Designing a minibinder against ribonuclease P protein component 4

The target is ribonuclease P protein component 4 from Thermoprotei: MVHLYKQALSRLRKGEKDLARRYIEIIIDISRRTRVKPPRYIKRGFCKKCHIPLIPGLTARVRIQSEGKGSRVVVTCLECGWIKRYMIKARRQES

The starting design is a 92-residue minibinder with four helices: NMEVFRVARELVRRLGGDAEVLYMVPNALMFMKIEGLKEYPKEELEELLREIREALKEGIEEAKREGDEEDLENLKMNSEFVEEVMREVENQ

Computed backbone of the complex, before any changes:
């Protein structure tokens, strides 16, 4: 699966978005058929709606919202508008 | 692509050892590696990689304390990737 993800990114670098999506769709299909999970960075590294690889600053806008004692990260797919929100725990010790 | 670099740096500096952050940063590094690591200022890239290394150490310790074996396994995998990239930059 890592090799297929690298191929998807290589196609994306060349502007070949449809081919990049095709490699991601192959990863999804293999994972379903074999019941083998991809590494988590790959599983979370593509848009669930349009299957574009999610690269912060290129195909994904990442916004950090600091509210109260926690932070939220909002990831937006710039190709189709799909949005994923993550809650970020405060991990630093109080002094 | 300097925007990819800049966003990865912001994520690490602001959100450090949070597991969700540490799953987004490897994608940025892999893309930068495919573009060519020499396209980036060596000193800034080395600093970013050191910051990611430290963030991963913190995330791994948290996964150990929580007993989250799946997170631990994935974060160790990411740590190995970062060390591979660091070696590649040092050999430029």
């Amino acid at each position: 699966m890592v090799h297929l993800y690298k191929q998807a990114l290589s196609r994306l670098r060349k502007g070949e978005k449809d081919l990049a999506r095709r490699y991601i769709e192959i990863i999804i299909d293999i994972s379903r058929r074999t019941r083998v999970k991809p590494p988590r960075y790959i599983k979370r590294g593509f848009c669930k709606k349009c299957h574009i690889p999610l690269i912060p600053g290129l195909t994904a806008r990442v916004r950090i919202q600091s509210e109260g004692k926690g932070s939220r990260v909002v990831v937006t797919c710039l190709e189709c508008g799909w949005i994923k929100r993550y809650m970020i725990k405060a991990r630093r010790q109080e002094s | 692509n300097m925007e990819v670099f800049r966003v990865a740096r912001e994520l690490v500096r602001r959100l450090g050892g949070d597991a969700e952050v540490l799953y987004m940063v490897p994608n940025a590094l892999m893309f930068m590696k495919i573009e060519g690591l020499k396209e980036y200022p060596k000193e800034e890239l080395e600093e970013l990689l050191r910051e990611i290394r430290e963030a991963l150490k913190e995330g791994i310790e948290e996964a150990k304390r929580e007993g989250d074996e799946e997170d631990l396994e994935n974060l160790k995998m990411n740590s190995e990737f970062v060390e591979e990239v660091m070696r590649e930059v040092e050999n430029q």

The site spans helices, strands and loops of the target. Binder helix 1 lies along the target's Ile55–Gly57 loop and reaches its strand residues Val62, Ile64 and Ile88. Helix 2 runs from target Tyr86 and Arg44, past Tyr41, to a helical patch around Leu9 and Arg13. Helix 4 brings acidic side chains up to target Lys37 and Arg40.

No experiments stand behind these structures or binding outcomes; all are predictions. Each trial edits the best binder so far, which I call the working design.

In the first trial, Tyr23→Glu is predicted to leave the binder about as potent as the starting design. The tyrosine, on helix 2, rests against target Arg40. Glutamate forms a salt bridge with that arginine and also touches target Tyr41 and Arg44, but binder Glu70 loses its own bridge to Arg40, and binder Glu58 its bridge to target Arg91. The gain and losses may simply cancel, and Tyr23 stays.

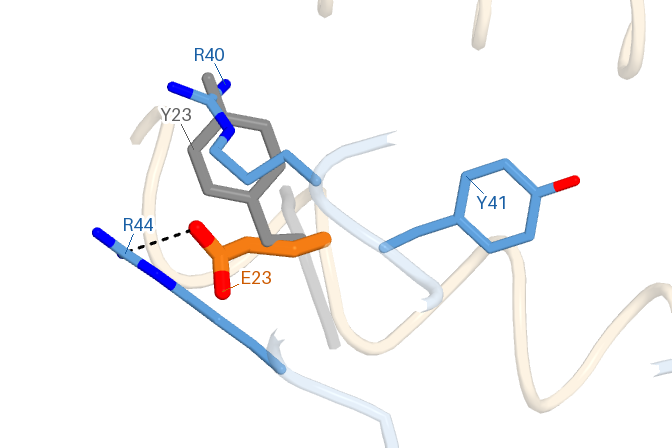
Tyr23→Glu beside target Arg40, Tyr41 and Arg44, with the old side chain gray, the new one orange and target residues blue. Only one of the repeated predictions is pictured each time, with dashes for its possible hydrogen bonds; the text counts only contacts that most of the models share.

When Asp18→Glu is introduced, predicted binding holds steady. This residue sits in the loop after helix 1, where aspartate touches target Ile88 and hydrogen-bonds to the backbone of Lys89. The longer glutamate keeps only the Ile88 contact. Elsewhere, binder Leu15 leaves target Ile88 and binder Asn27 gains a hydrogen bond to target Tyr5. The edit is not kept.

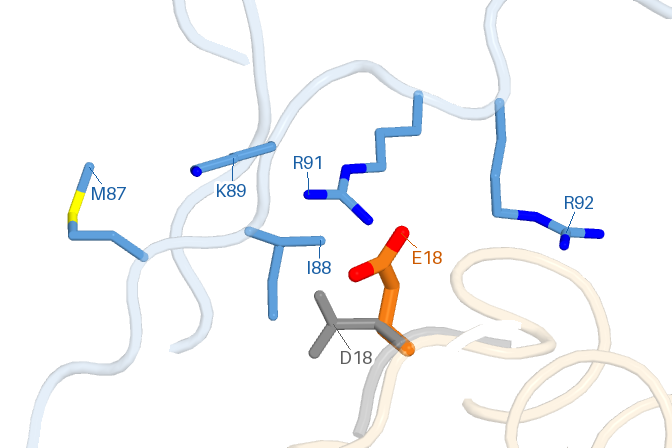
Asp18→Glu near target Ile88, Lys89 and Arg91.

For the Asn27→Arg variant, computed affinity improves. From the middle of helix 2, asparagine hydrogen-bonds to the backbone of target Tyr41. Arginine keeps that bond, adds bonds to the backbones of target Arg44 and Leu54, and lies against Tyr5, Tyr41 and Gly45. A long side chain tipped with hydrogen-bond donors can span carbonyls that asparagine cannot reach at once, which probably outweighs the packing lost by binder Pro26 and Met30. Arg27 enters the working design.

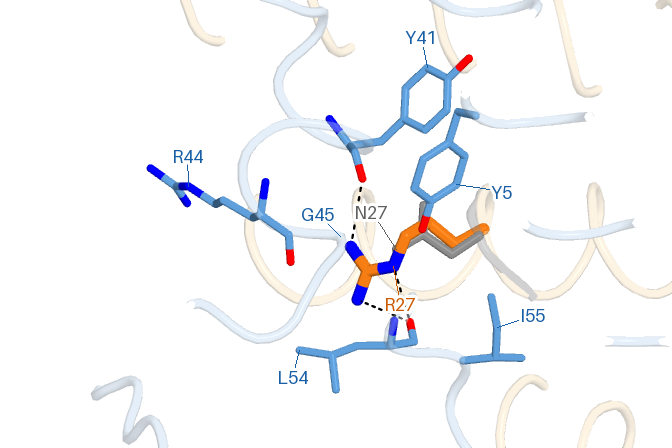
Asn27→Arg among target Tyr5, Tyr41, Arg44, Gly45 and Leu54.

Binding is next evaluated for Val7→Thr, which neither helps nor hurts in the prediction. On helix 1, both side chains sit against target Pro56 and Gly57. Threonine has nearly the shape of valine, and this spot seems indifferent to its hydroxyl. The working design is unchanged.

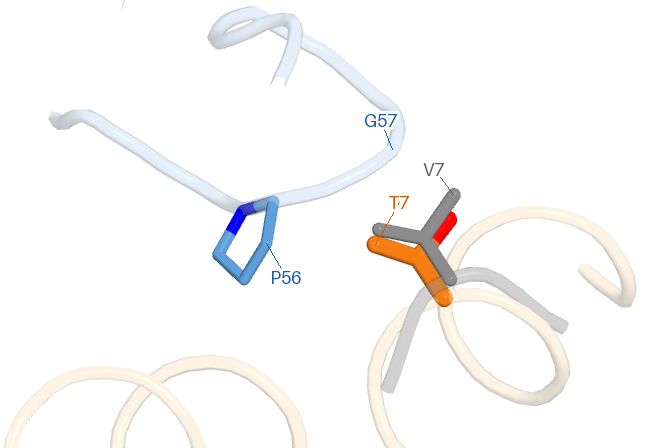
Val7→Thr beside target Pro56 and Gly57.

The same edit is made one turn earlier, Val4→Thr, and the predicted outcome is a decline. Valine contacts the side chain of target Ile55, whereas threonine hydrogen-bonds to the backbone of Pro56 instead. Binder Val7 also shifts from target Gly57 to Val62. A hydroxyl must shed water to make such a bond, so it may be poor compensation for lost hydrophobic contact. Val4 stays.

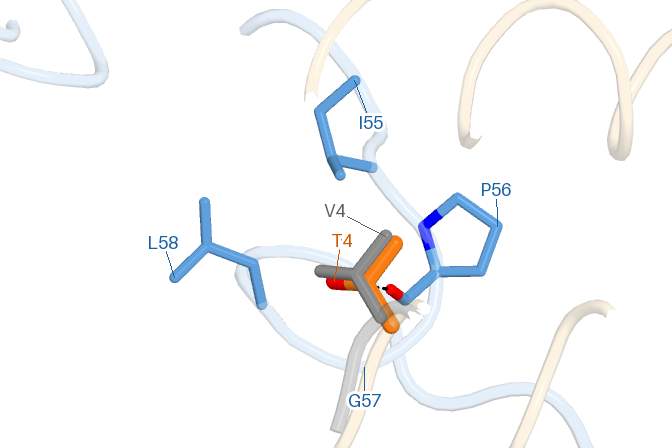
Val4→Thr with target Ile55, Pro56, Gly57 and Leu58.

Glu20→Tyr is predicted to make the binder far less potent than the working design. At the start of helix 2, glutamate forms a salt bridge with target Arg44 and touches Tyr86. Tyrosine contacts both, along with target Val75, but cannot pair charges. More distant contacts also disappear, including the bridge from binder Glu70 to target Lys37, so the bulky ring may disturb how the binder sits. The edit is dropped.

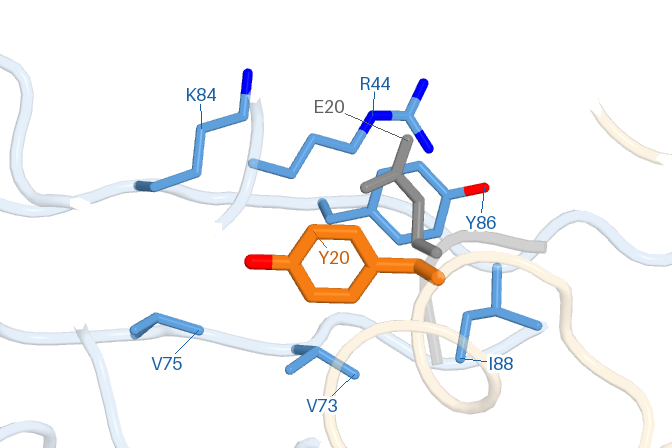
Glu20→Tyr among target Arg44, Val73, Val75 and Tyr86.

When Asn1→Ser/Val7→Thr/Glu46→Leu is introduced, modelled binding improves. The N-terminal asparagine only grazes target Leu58, and serine makes no lasting contact. Thr7 meets target Pro56 and Gly57 just as valine does, while position 46, on helix 3, has no steady partner on the target before or after. The contacts do not explain the gain. Val7→Thr made no clear difference alone and the other edits are not isolated, so none can take the credit. All three are carried forward.

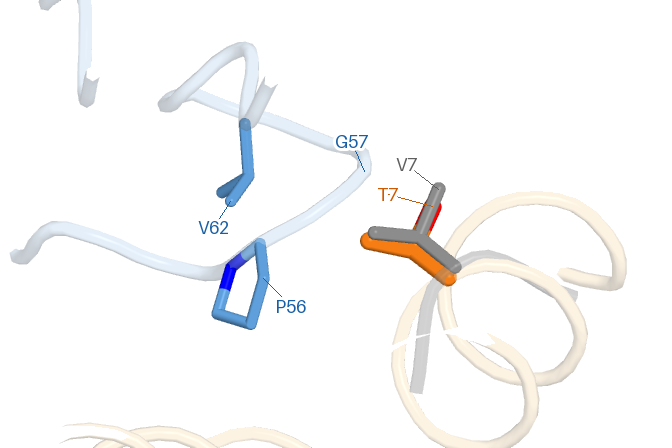
Val7→Thr with target Pro56, Gly57 and Val62.

For the Glu3→Asn/Glu70→Tyr/Met77→Val variant, predicted affinity declines. Asn3, on helix 1, stays against target Gly57 and adds a hydrogen bond to its backbone. On helix 4, Tyr70 still touches target Arg40 but gives up the salt bridges to Lys37 and Arg40, and the shorter Val77 no longer reaches target Pro39. The helix 4 losses are plausible causes, though their effects cannot be separated. None of these edits is kept.

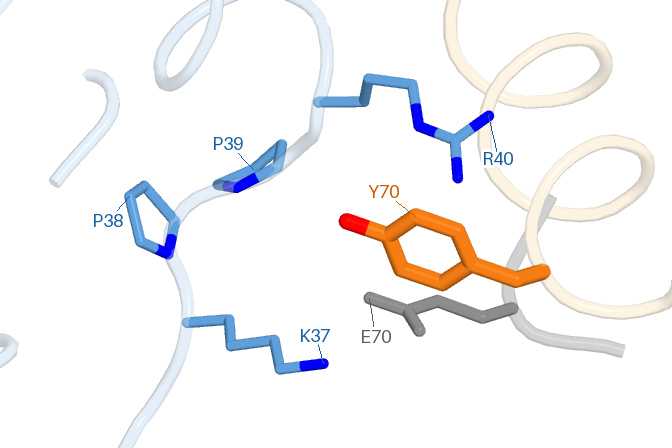
Glu70→Tyr near target Lys37, Pro39 and Arg40.

The next trial evaluates Thr7→Val/Arg27→Asn/Asn78→Met, which hurts predicted binding. Position 7 keeps its contacts, and Met78 on helix 4 settles against target Tyr41, which asparagine hardly reaches. Asn27 hydrogen-bonds to target Tyr5 and the Leu54 backbone but lacks arginine's hold on Tyr41, Arg44 and Gly45. Given the earlier gain from Arg27 alone, its removal is the likeliest cause, although this trial does not isolate it. The working design stands.

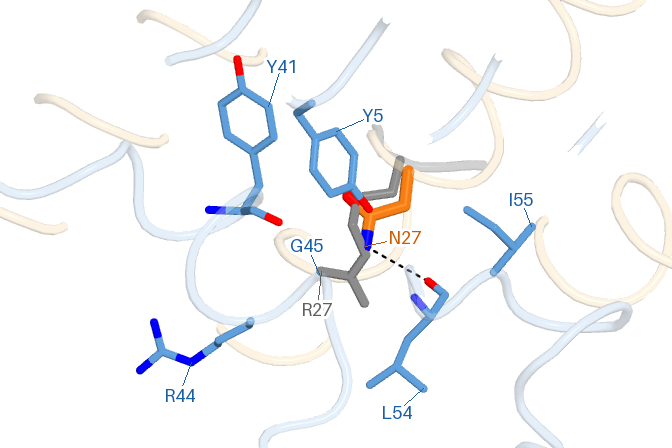
Arg27→Asn among target Tyr5, Tyr41, Arg44, Gly45 and Leu54.

A single edit follows, Pro26→His, and the computed outcome is an improvement. Proline has no steady target contact in the working design, whereas histidine lies against target Tyr41. Binder Asp68 also gains a salt bridge to target Arg40, while binder Met24 and Met30 lose some packing. The new ring contact may help, and so may replacing a proline within helix 2, since proline lacks the backbone NH that helices use for hydrogen bonding. His26 joins the working design.

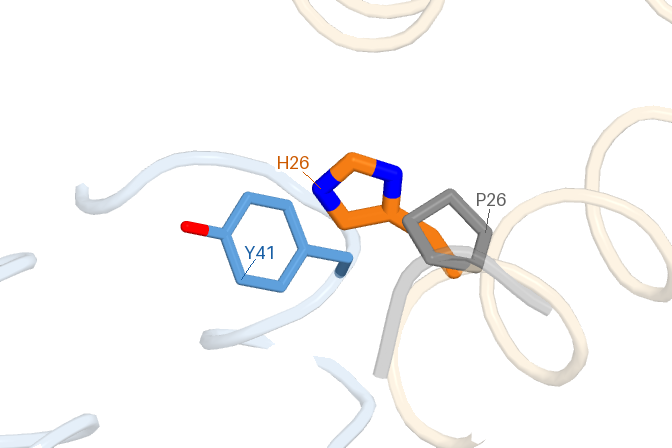
Pro26→His beside target Tyr41.

Asn78→Met, now on its own, is expected to leave the binder about equally potent. Asparagine only brushes target Tyr41, and this time methionine finds no stable contact, perhaps because binder His26 now lies against that ring. Binder Val21 and Met24 pick up contacts on the target's strands, without evident benefit. Asn78 stays.

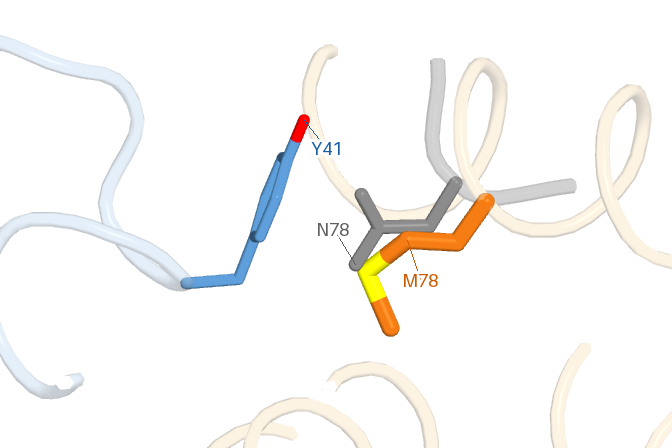
Asn78→Met with target Tyr41.

When Glu20→Tyr is introduced into this newer working design, predicted binding again falls sharply. The salt bridge to target Arg44 gives way to ring contacts with Arg44, Val73, Val75 and Tyr86, and binder Arg27 loses its packing against target Tyr41. The same outcome in two backgrounds suggests that tyrosine fits poorly here, even though it touches more of the target. It is again discarded.

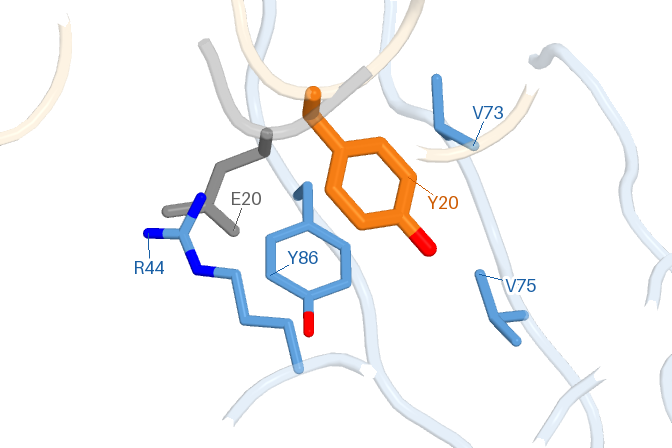
Glu20→Tyr with target Arg44, Val73, Val75 and Tyr86.

For the Leu11→Phe/Arg27→Leu/Asn74→Arg variant, computed affinity drops steeply. The complex cannot be modelled reliably, so only the old contacts can guide us. Binder Leu11 touches target Val62, Arg27 bonds to the target backbone, and Asn74 bonds to the backbone of target Arg40. Leucine cannot make arginine's side-chain hydrogen bonds, and the other two edits add bulk at the interface. Any of these could contribute, and none is kept.

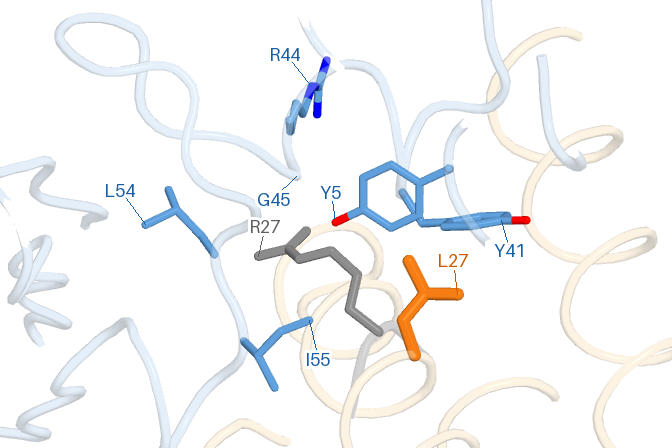
Arg27→Leu laid onto the working design's pose, with target Tyr5, Tyr41, Arg44 and Leu54.

Binding is then evaluated for Glu20→Gly, which makes little predicted difference. Glycine loses the salt bridge and scarcely meets target Arg44 or Tyr86, while binder Tyr23 gains contact with that arginine. The bridge therefore looks dispensable, and the penalty for tyrosine more likely reflects its bulk than the missing charge. The working design retains Glu20.

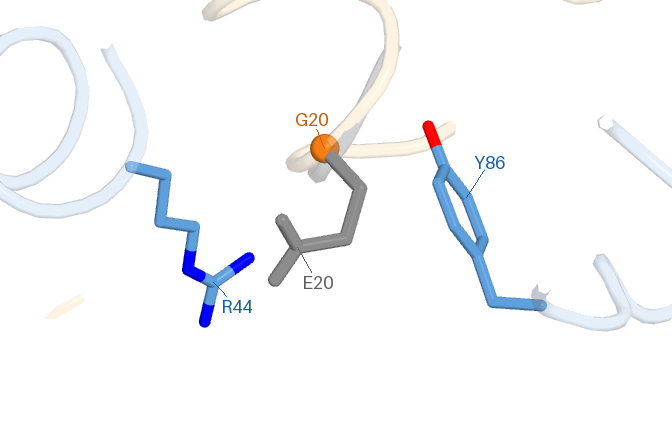
Glu20→Gly near target Arg44 and Tyr86.

Three edits are made together, Val4→His/Arg13→Lys/Asp68→Glu, and the predicted outcome is a large decline. No trustworthy placement of this variant emerges. In the working design, Val4 nestles against target Ile55 and Leu58, the binder's Arg13 has no steady target contact, and its loop residue Asp68 pairs with target Arg40. I suspect the larger, polar histidine, since threonine also fared poorly at position 4, but the edits are not separated. All are dropped.

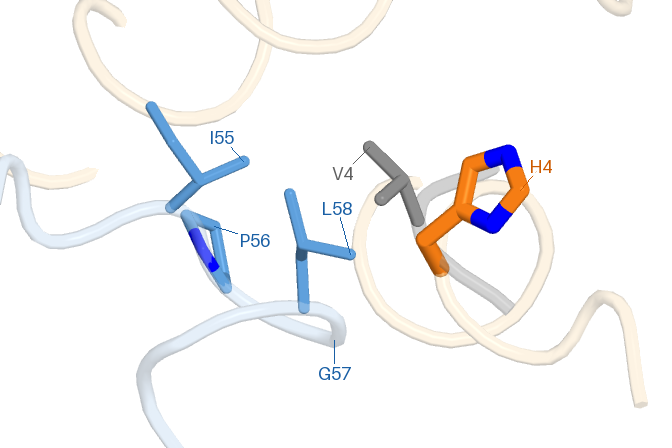
Val4→His laid onto the working design's pose, with target Ile55, Pro56, Gly57 and Leu58.

Ile34→Val is predicted to leave potency about where it is. Near the end of helix 2, isoleucine contacts target Leu9. Valine keeps that contact and adds target Ser10, and binder Phe31 also comes against Leu9. Either branched hydrophobic residue appears to serve, and Ile34 stays.

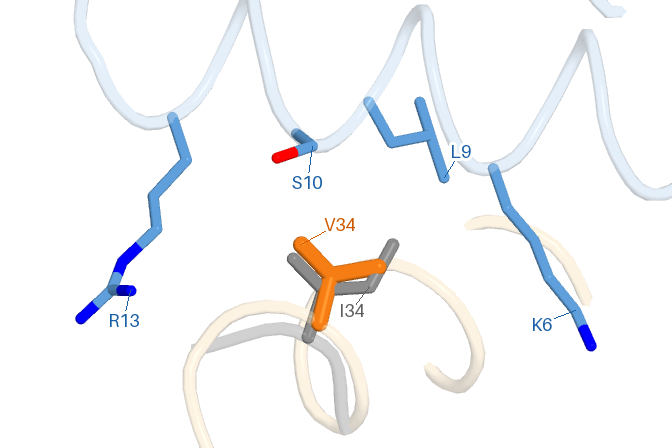
Ile34→Val near target Lys6, Leu9, Ser10 and Arg13.

The best design overall carries Asn1→Ser/Val7→Thr/Pro26→His/Asn27→Arg/Glu46→Leu and is predicted to bind far better than the start, with a confidently modelled interface. Its sequence is: SMEVFRTARELVRRLGGDAEVLYMVHRALMFMKIEGLKEYPKEELLELLREIREALKEGIEEAKREGDEEDLENLKMNSEFVEEVMREVENQ

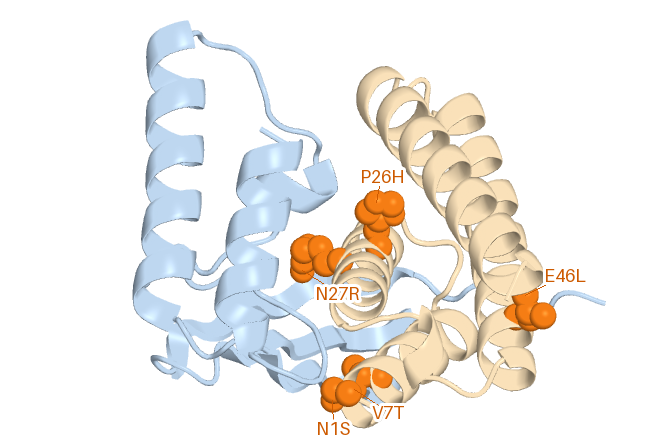
The final complex, with the target pale blue, the binder pale orange and the side chains that differ from the start as orange spheres.

Against this target, the predictions favor a binder centred on helix 2, with arginine at position 27 to reach the backbone of target Tyr41, Arg44 and Leu54, and histidine over proline at 26, beside target Tyr41. Hydrophobic residues at binder positions 30, 31 and 34 cover the target's N-terminal helix, with isoleucine or valine acceptable at 34. On helix 1, position 4 favors a small hydrophobic side chain against target Ile55 and Leu58, whereas position 7 accepts valine or threonine. Acids at binder positions 68, 70 and 71 face the basic patch of target Lys37 and Arg40, with binder Asn74 and Met77 alongside, though none of these is tested alone. Binder Ser1 and Leu46 are likewise supported only as part of a group.

The predictions disfavor a polar residue at binder position 4, the loss of Arg27, and tyrosine at position 20, where glutamate or even glycine will do. They also caution against judging an edit by its new contacts alone, since an added hydrogen bond or ring contact can come with weaker modelled binding.